# A minibinder against Fusobacterium dUTP diphosphatase

A phenylalanine on a helix of the target, dUTP diphosphatase from Fusobacterium, sat against a cluster of hydrophobic side chains from a 69-residue minibinder. Around it, the site combined further aromatic residues with a run of acidic ones.

Target sequence: MQIKKPETFEELLELQRILDENTTKTRENGFTPRQRNEIDIILSLDDELQEWLKELPSELNFKTWKQKEYSRDKEHEEITDILFFILQLTNYEEFYKIPFKKSFDDWVEPKIKTVYETELEARKIIVYFFKKDLYHEQFRDDILEDYKMLCNWRKFSKQDILDKYFEKWQKNMERINKDWTLKK

Starting binder: MSLKDQMKKAKNKEDREDVFEKFKKVKAALRGEIDPDEVKEYLDDDDGHTLKSLIKEVDEFYDFMLLFR

In silico complex, binder last:
Amino acid sequence: MQIKKPETFEELLELQRILDENTTKTRENGFTPRQRNEIDIILSLDDELQEWLKELPSELNFKTWKQKEYSRDKEHEEITDILFFILQLTNYEEFYKIPFKKSFDDWVEPKIKTVYETELEARKIIVYFFKKDLYHEQFRDDILEDYKMLCNWRKFSKQDILDKYFEKWQKNMERINKDWTLKK
Amino acid sequence: MSLKDQMKKAKNKEDREDVFEKFKKVKAALRGEIDPDEVKEYLDDDDGHTLKSLIKEVDEFYDFMLLFR
């Protein structure tokens, strides 16, 4: 009942459940969002992975022709948005709850820091694992490990992610209350 | 013996789960979470725990499991 900054995966799931319940209600203008299925969530997750890639520094960005100024805050927002959809997936399918809860709550900084020869090699491996695991059900229980790898590689701590998640969650809830008119 | 060959030889659910666990540990080594030397005993001893060889193991296991389905 009390809304506060989350510390655990279970608290994240509860906040995400609240958000998702409010975003699916019929709006006053009569629009009723279609119920999201698992594939909708997977596609949203992949879309956010691409948005995150677009916010990487120029030396790591696949848009080699762009002269875009790097924003650490923007990358922080996009990498955090991936977690929103991982949580939505977990709330959709209880199968993921136990392995993802364990993985997230036991998040530790890697002990070994030089597995990759270059940062471009790191990007290749990280994206490859995430894409393979995301789109193939038999491997999908690893996507939270893949997410932690993204964060660790880009030096976003567990606390950095928790802080940004809560900030974005509050903004999303304010948008629902102010901008969207809900119908019962 | 490669991870895909170990899965081909798996006789029961316990064997398959053991191979999946090894696969996840190889991925963990590639993520820098464990020492690559910790996974060398799972793999072909043809000098097989360099970054390239571990990527090859993972790539071949994905391919095998996705085709074998």

All structures and effects on binding came from computational prediction, and none was measured. Mutations were made in the binder, and each variant was compared with the reference, the best design up to that point. The binder met the site mainly through helices 2 and 4.

## K24A/Y62N

K24, in helix 2, formed a salt bridge with target D141 and lay against D142. Y62, in helix 4, contacted target Y128, K132 and F139 and hydrogen-bonded to D133. The predicted outcome of K24A/Y62N was a large decline in binding, and the starting design remained the reference. The complex could not be modelled reliably. Removing a charge pair and an aromatic ring together probably weakened the hold of both helices.

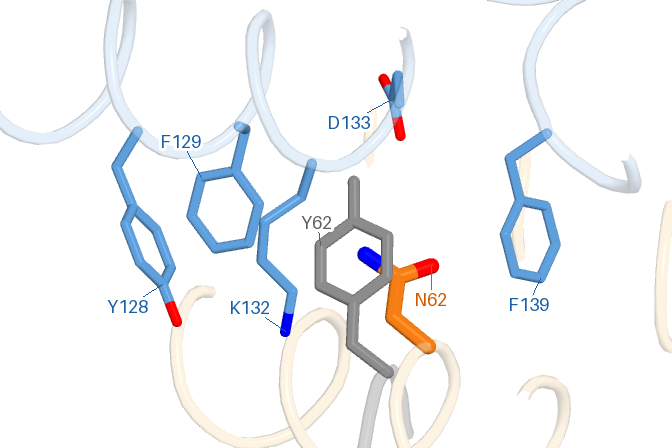
Y62N near target Y128, K132, D133 and F139, with the old side chain in gray, the new one in orange and target residues in blue. The close-ups each come from a single predicted structure, whose polar contacts are dashed; the text follows the consensus of the predictions, so the two can differ.

## F20I/L66K

F20 (helix 2) and L66 (helix 4) both rested on target F139, and L66 also met H136. Predicted affinity for F20I/L66K was similar to that of the reference, which was retained. I20 only grazed target Q138 and F139, and K66 grazed H136. Other binder residues around F139 may have made these contacts dispensable.

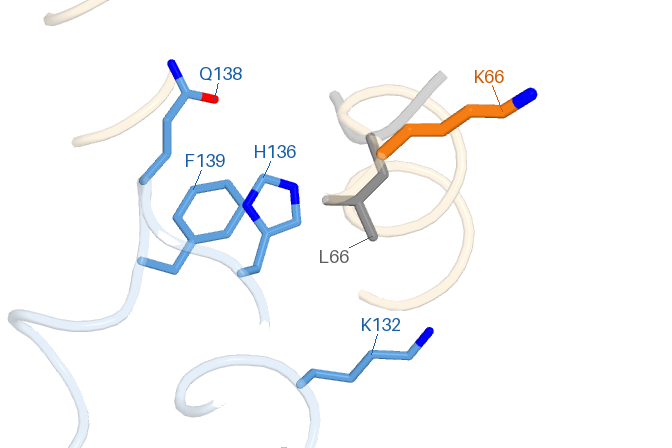
L66K beside target K132, H136, Q138 and F139.

## G32I/I55L

The loop residue G32 shared a backbone hydrogen bond with target I112, while I55, in helix 4, lay against target I125. Introduced into the reference, G32I/I55L preserved predicted binding and was not adopted. I32 traded the hydrogen bond for packing against I112, and L55 still met I125, suggesting a roughly even exchange.

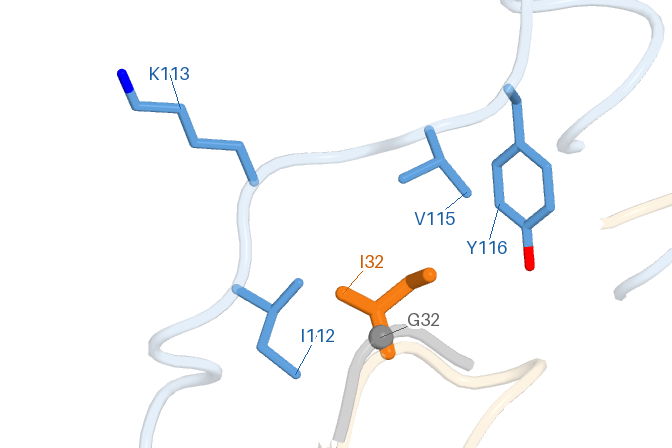
G32I near target I112, K113, V115 and Y116.

## D18A/K52E

Neither D18 (helix 2) nor K52 (helix 4) contacted the target consistently. With D18A/K52E, predicted affinity was neither gained nor lost, and the reference stood. The new residues also stayed clear of the target, which probably explains why the charge changes were tolerated.

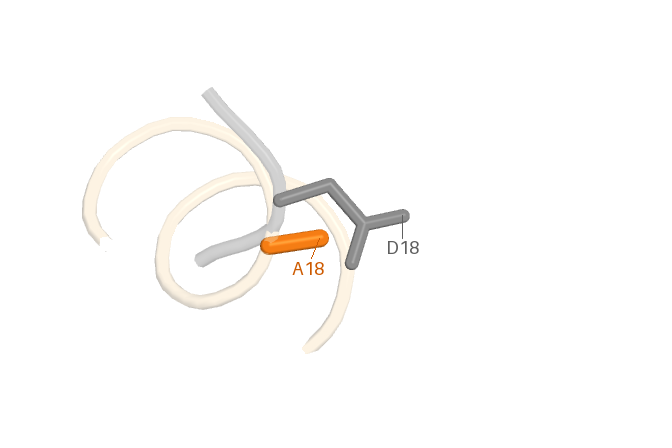
D18A, with no target residue close enough to be drawn.

## L51V/I55F

In helix 4, L51 touched target V115 and Y116, and I55 touched I125. The computed outcome of L51V/I55F was an improvement in binding, and this variant became the reference. V51 met target V115 and E121, while the F55 ring extended across K124, I125 and Y128. The gain may have reflected a better joint fit to this partly hydrophobic surface, but neither mutation could be credited alone.

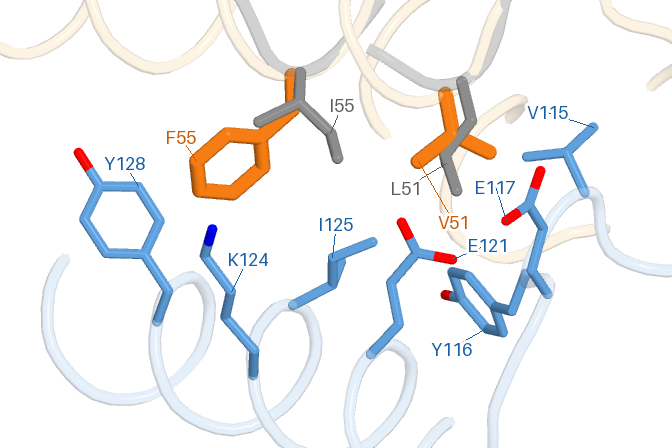
L51V/I55F beside target V115, Y116, E121, K124, I125 and Y128.

## K24F/L66A

K24 paired with target D141, and L66 lay against target H136 and F139. Predicted affinity for K24F/L66A was lower, so the reference was kept. F24 leaned on target D142 without a salt bridge, and A66 hardly reached H136. Because L66 had been replaced earlier without penalty, the lost charge beside two target aspartates was the likelier cause.

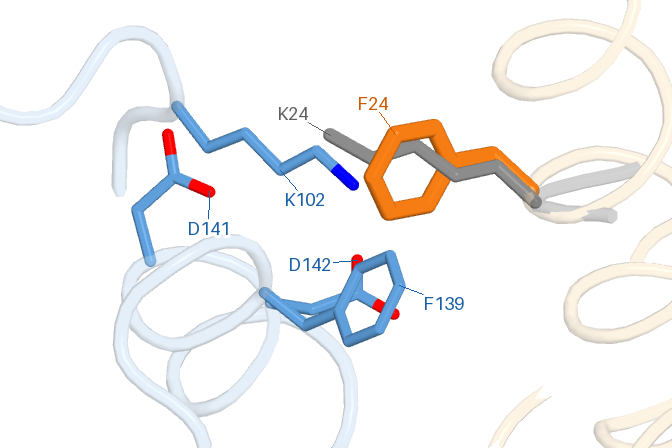
K24F near target F139, D141 and D142.

## K27Y/R69Y

K27, in helix 2, lay against target F129 and formed salt bridges with D133 and D142. The C-terminal R69 had no stable contact. K27Y/R69Y greatly loosened predicted binding and was discarded. Y27 still met F129 and hydrogen-bonded to D133, while Y69 brushed target Q138. Binder K24 also lost its bridge to D141. A neutral ring was probably a poor substitute for lysine among these carboxylates.

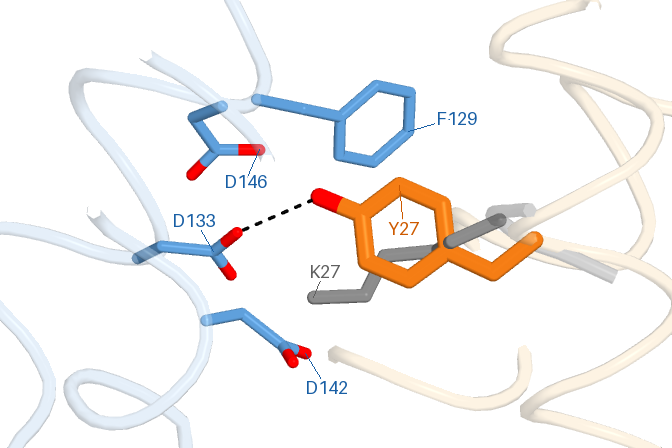
K27Y among target F129, D133, D142 and D146.

## E33D/D47A

Both positions were in loops: E33 sat near the like-charged target E145, and D47 had no persistent contact. With E33D/D47A, predicted affinity was gained, and both mutations were carried forward. D33 remained near E145 and A47 stayed off the interface, so the contacts did not explain the result. A lower negative charge may have helped against an acidic site, although D18A/K52E had made the binder more negative without evident cost.

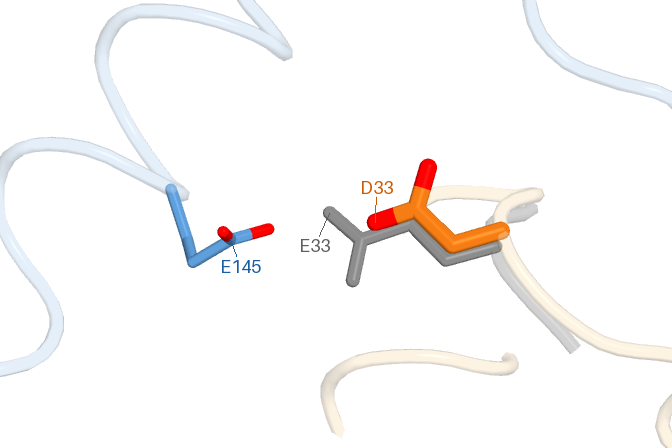
E33D beside target E145.

## D59M/R69Q

D59, in helix 4, hydrogen-bonded to target Y128 and lay against it, while R69 remained free. The predicted outcome of D59M/R69Q was improved binding, making this variant the reference. M59 lay across target Y128 and F129, and Q69 lightly touched Q138. Binder K24 added a salt bridge to target D142, and binder L30 reached I125. A flexible, nonpolar methionine plausibly suited the aromatic pair better than a carboxylate, though its effect was not isolated.

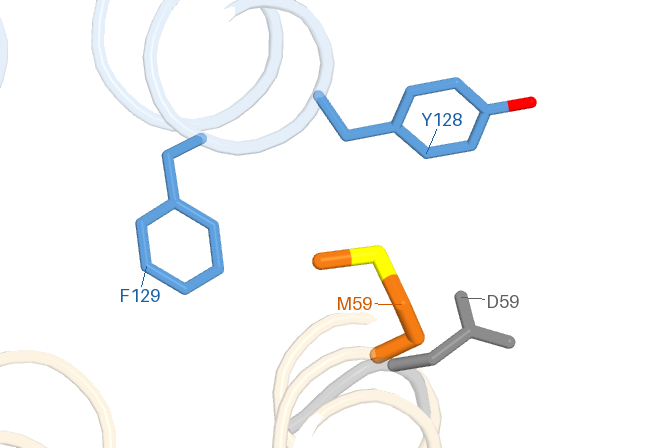
D59M beside target Y128 and F129.

## D5E/D35E

D5 (helix 1) and D35 (a loop) had no lasting target contacts in the reference. Computed affinity for D5E/D35E was similar, and the reference was unchanged. E5 stayed away from the target, while the longer E35 reached target I112. That peripheral contact apparently added little.

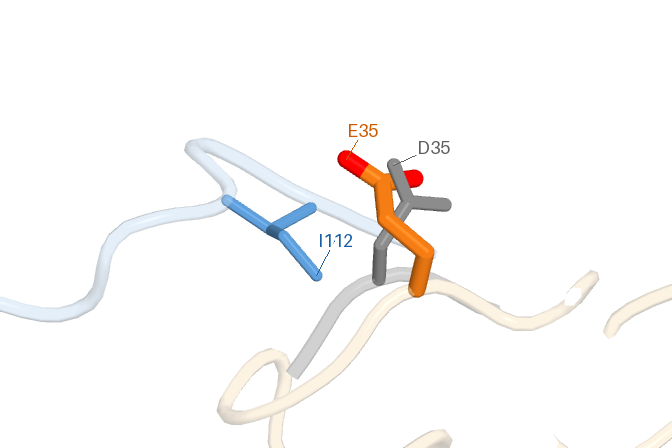
D35E near target I112.

## K24I/R31N

K24 now bridged target D141 and D142. R31, also in helix 2, formed salt bridges with target D142 and D146 and lay against F129, E145 and M149. K24I/R31N sharply weakened predicted binding and was not retained. No reliable binding arrangement emerged, probably because helix 2 had lost much of the positive charge that complemented the acidic patch.

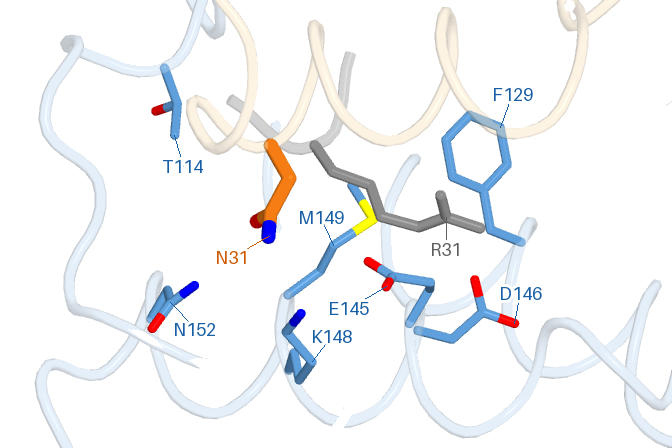
R31N near target F129, E145, D146 and M149.

## K24H/R31E

The same binder residues, K24 and R31, paired with target D141, D142 and D146. With K24H/R31E, much predicted affinity was lost, and the reference stayed. H24 made only a hydrogen bond to D142. E31 still touched target M149 but placed a negative charge beside E145 and D146. Repulsion likely compounded the missing salt bridges, despite a new one from binder K27 to D146.

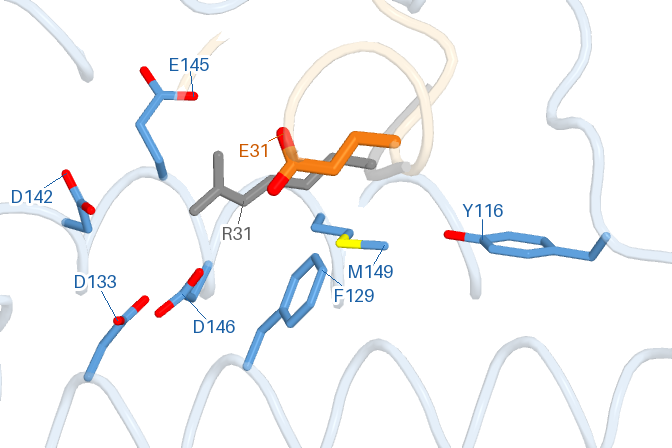
R31E among target F129, D142, E145, D146 and M149.

## P36K/F55L

P36, in helix 3, made no regular target contact, whereas F55 covered target K124, I125, Y128 and F129. The predicted outcome of P36K/F55L was essentially no change in binding, and the variant was set aside. K36 stayed off the target, and L55 met only I125. Unless K36 compensated indirectly, the ring's wider coverage was not required, which cautioned against attributing the L51V/I55F gain to phenylalanine alone.

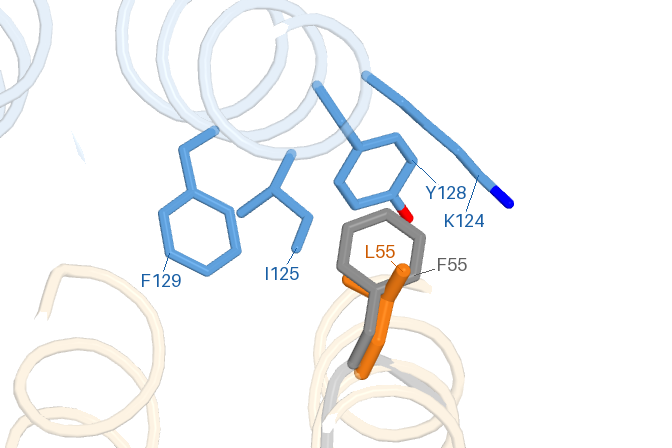
F55L beside target K124, I125, Y128 and F129.

## V58D/Y62R

In helix 4, V58 rested on target F129, while Y62 contacted target K132 and F139 and hydrogen-bonded to D133. Predicted affinity for V58D/Y62R was far lower, and the reference was retained. The binder could not be placed with confidence. Burying charges against aromatic residues would be costly, and R62 might also have been repelled by K132.

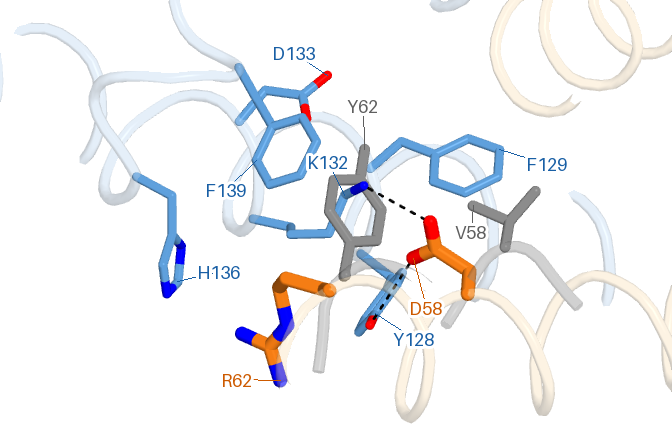
V58D/Y62R near target Y128, F129, K132, D133 and F139.

## F20M/R31K

F20 touched target F139, and R31 spanned target F129, E145 and M149 while bridging D142 and D146. F20M/R31K greatly loosened predicted binding and was not carried forward. M20 still met F139. K31 kept F129, M149 and the D146 bridge but lost D142 and E145. Binder K24 also lost its D142 bridge, and binder F55 left Y128. Since F20I had been tolerated, R31K was the likelier cause: arginine's broad guanidinium group can engage several carboxylates more readily than lysine's amine.

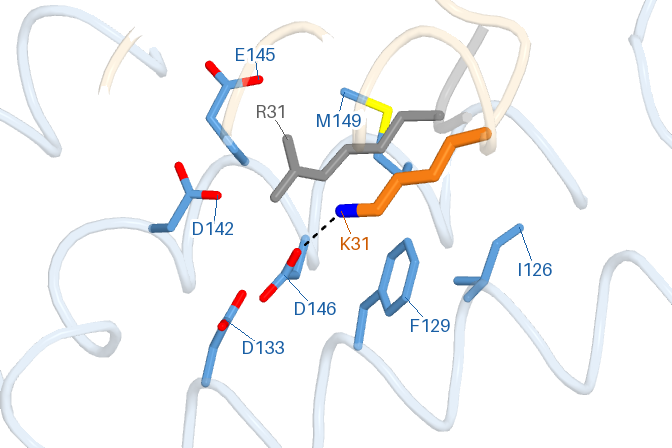
R31K among target F129, D142, E145, D146 and M149.

## The final design

The best design overall was the D59M/R69Q variant, which carried E33D/D47A/L51V/I55F/D59M/R69Q relative to the start. It was predicted to bind far better than the starting design, with a confidently modelled interface.

Final binder: MSLKDQMKKAKNKEDREDVFEKFKKVKAALRGDIDPDEVKEYLDDDAGHTVKSLFKEVMEFYDFMLLFQ

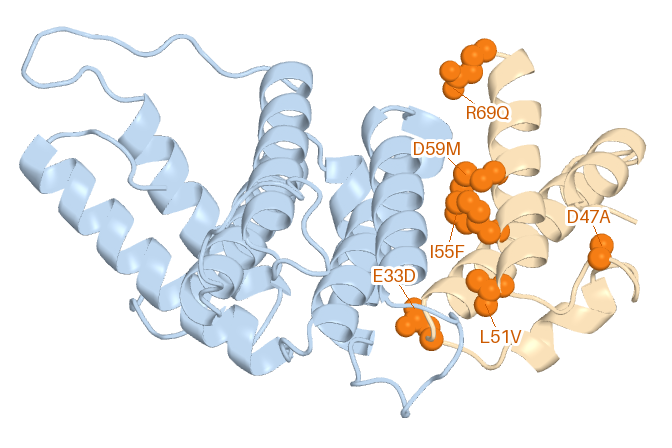
The final complex, with the target in pale blue, the binder in pale orange and side chains that differ from the start as orange spheres.

## What the predictions favored at this site

Every variant changed two residues, so preferences at single positions remained inferences. The predictions most consistently favored long, basic side chains on binder helix 2, facing target D133, D141, D142 and D146: lysine at 24 and 27, and arginine at 31. Every variant that replaced one of these had lower predicted affinity, even when position 31 kept its charge as lysine.

On helix 4, the predictions favored uncharged side chains over the target's aromatic residues. Binder V58 and M59 covered target F129, with M59 also on Y128, and binder Y62 combined packing on F139 with a hydrogen bond to D133. Position 51 accommodated valine near target V115, and position 55 accepted phenylalanine or leucine against I125. Binder positions 20 and 66, although beside F139, appeared more forgiving.

The changes to avoid, according to these predictions, were neutral or acidic replacements for the basic residues facing the acidic patch, charges at binder positions 58 and 62, and loss of the Y62 ring.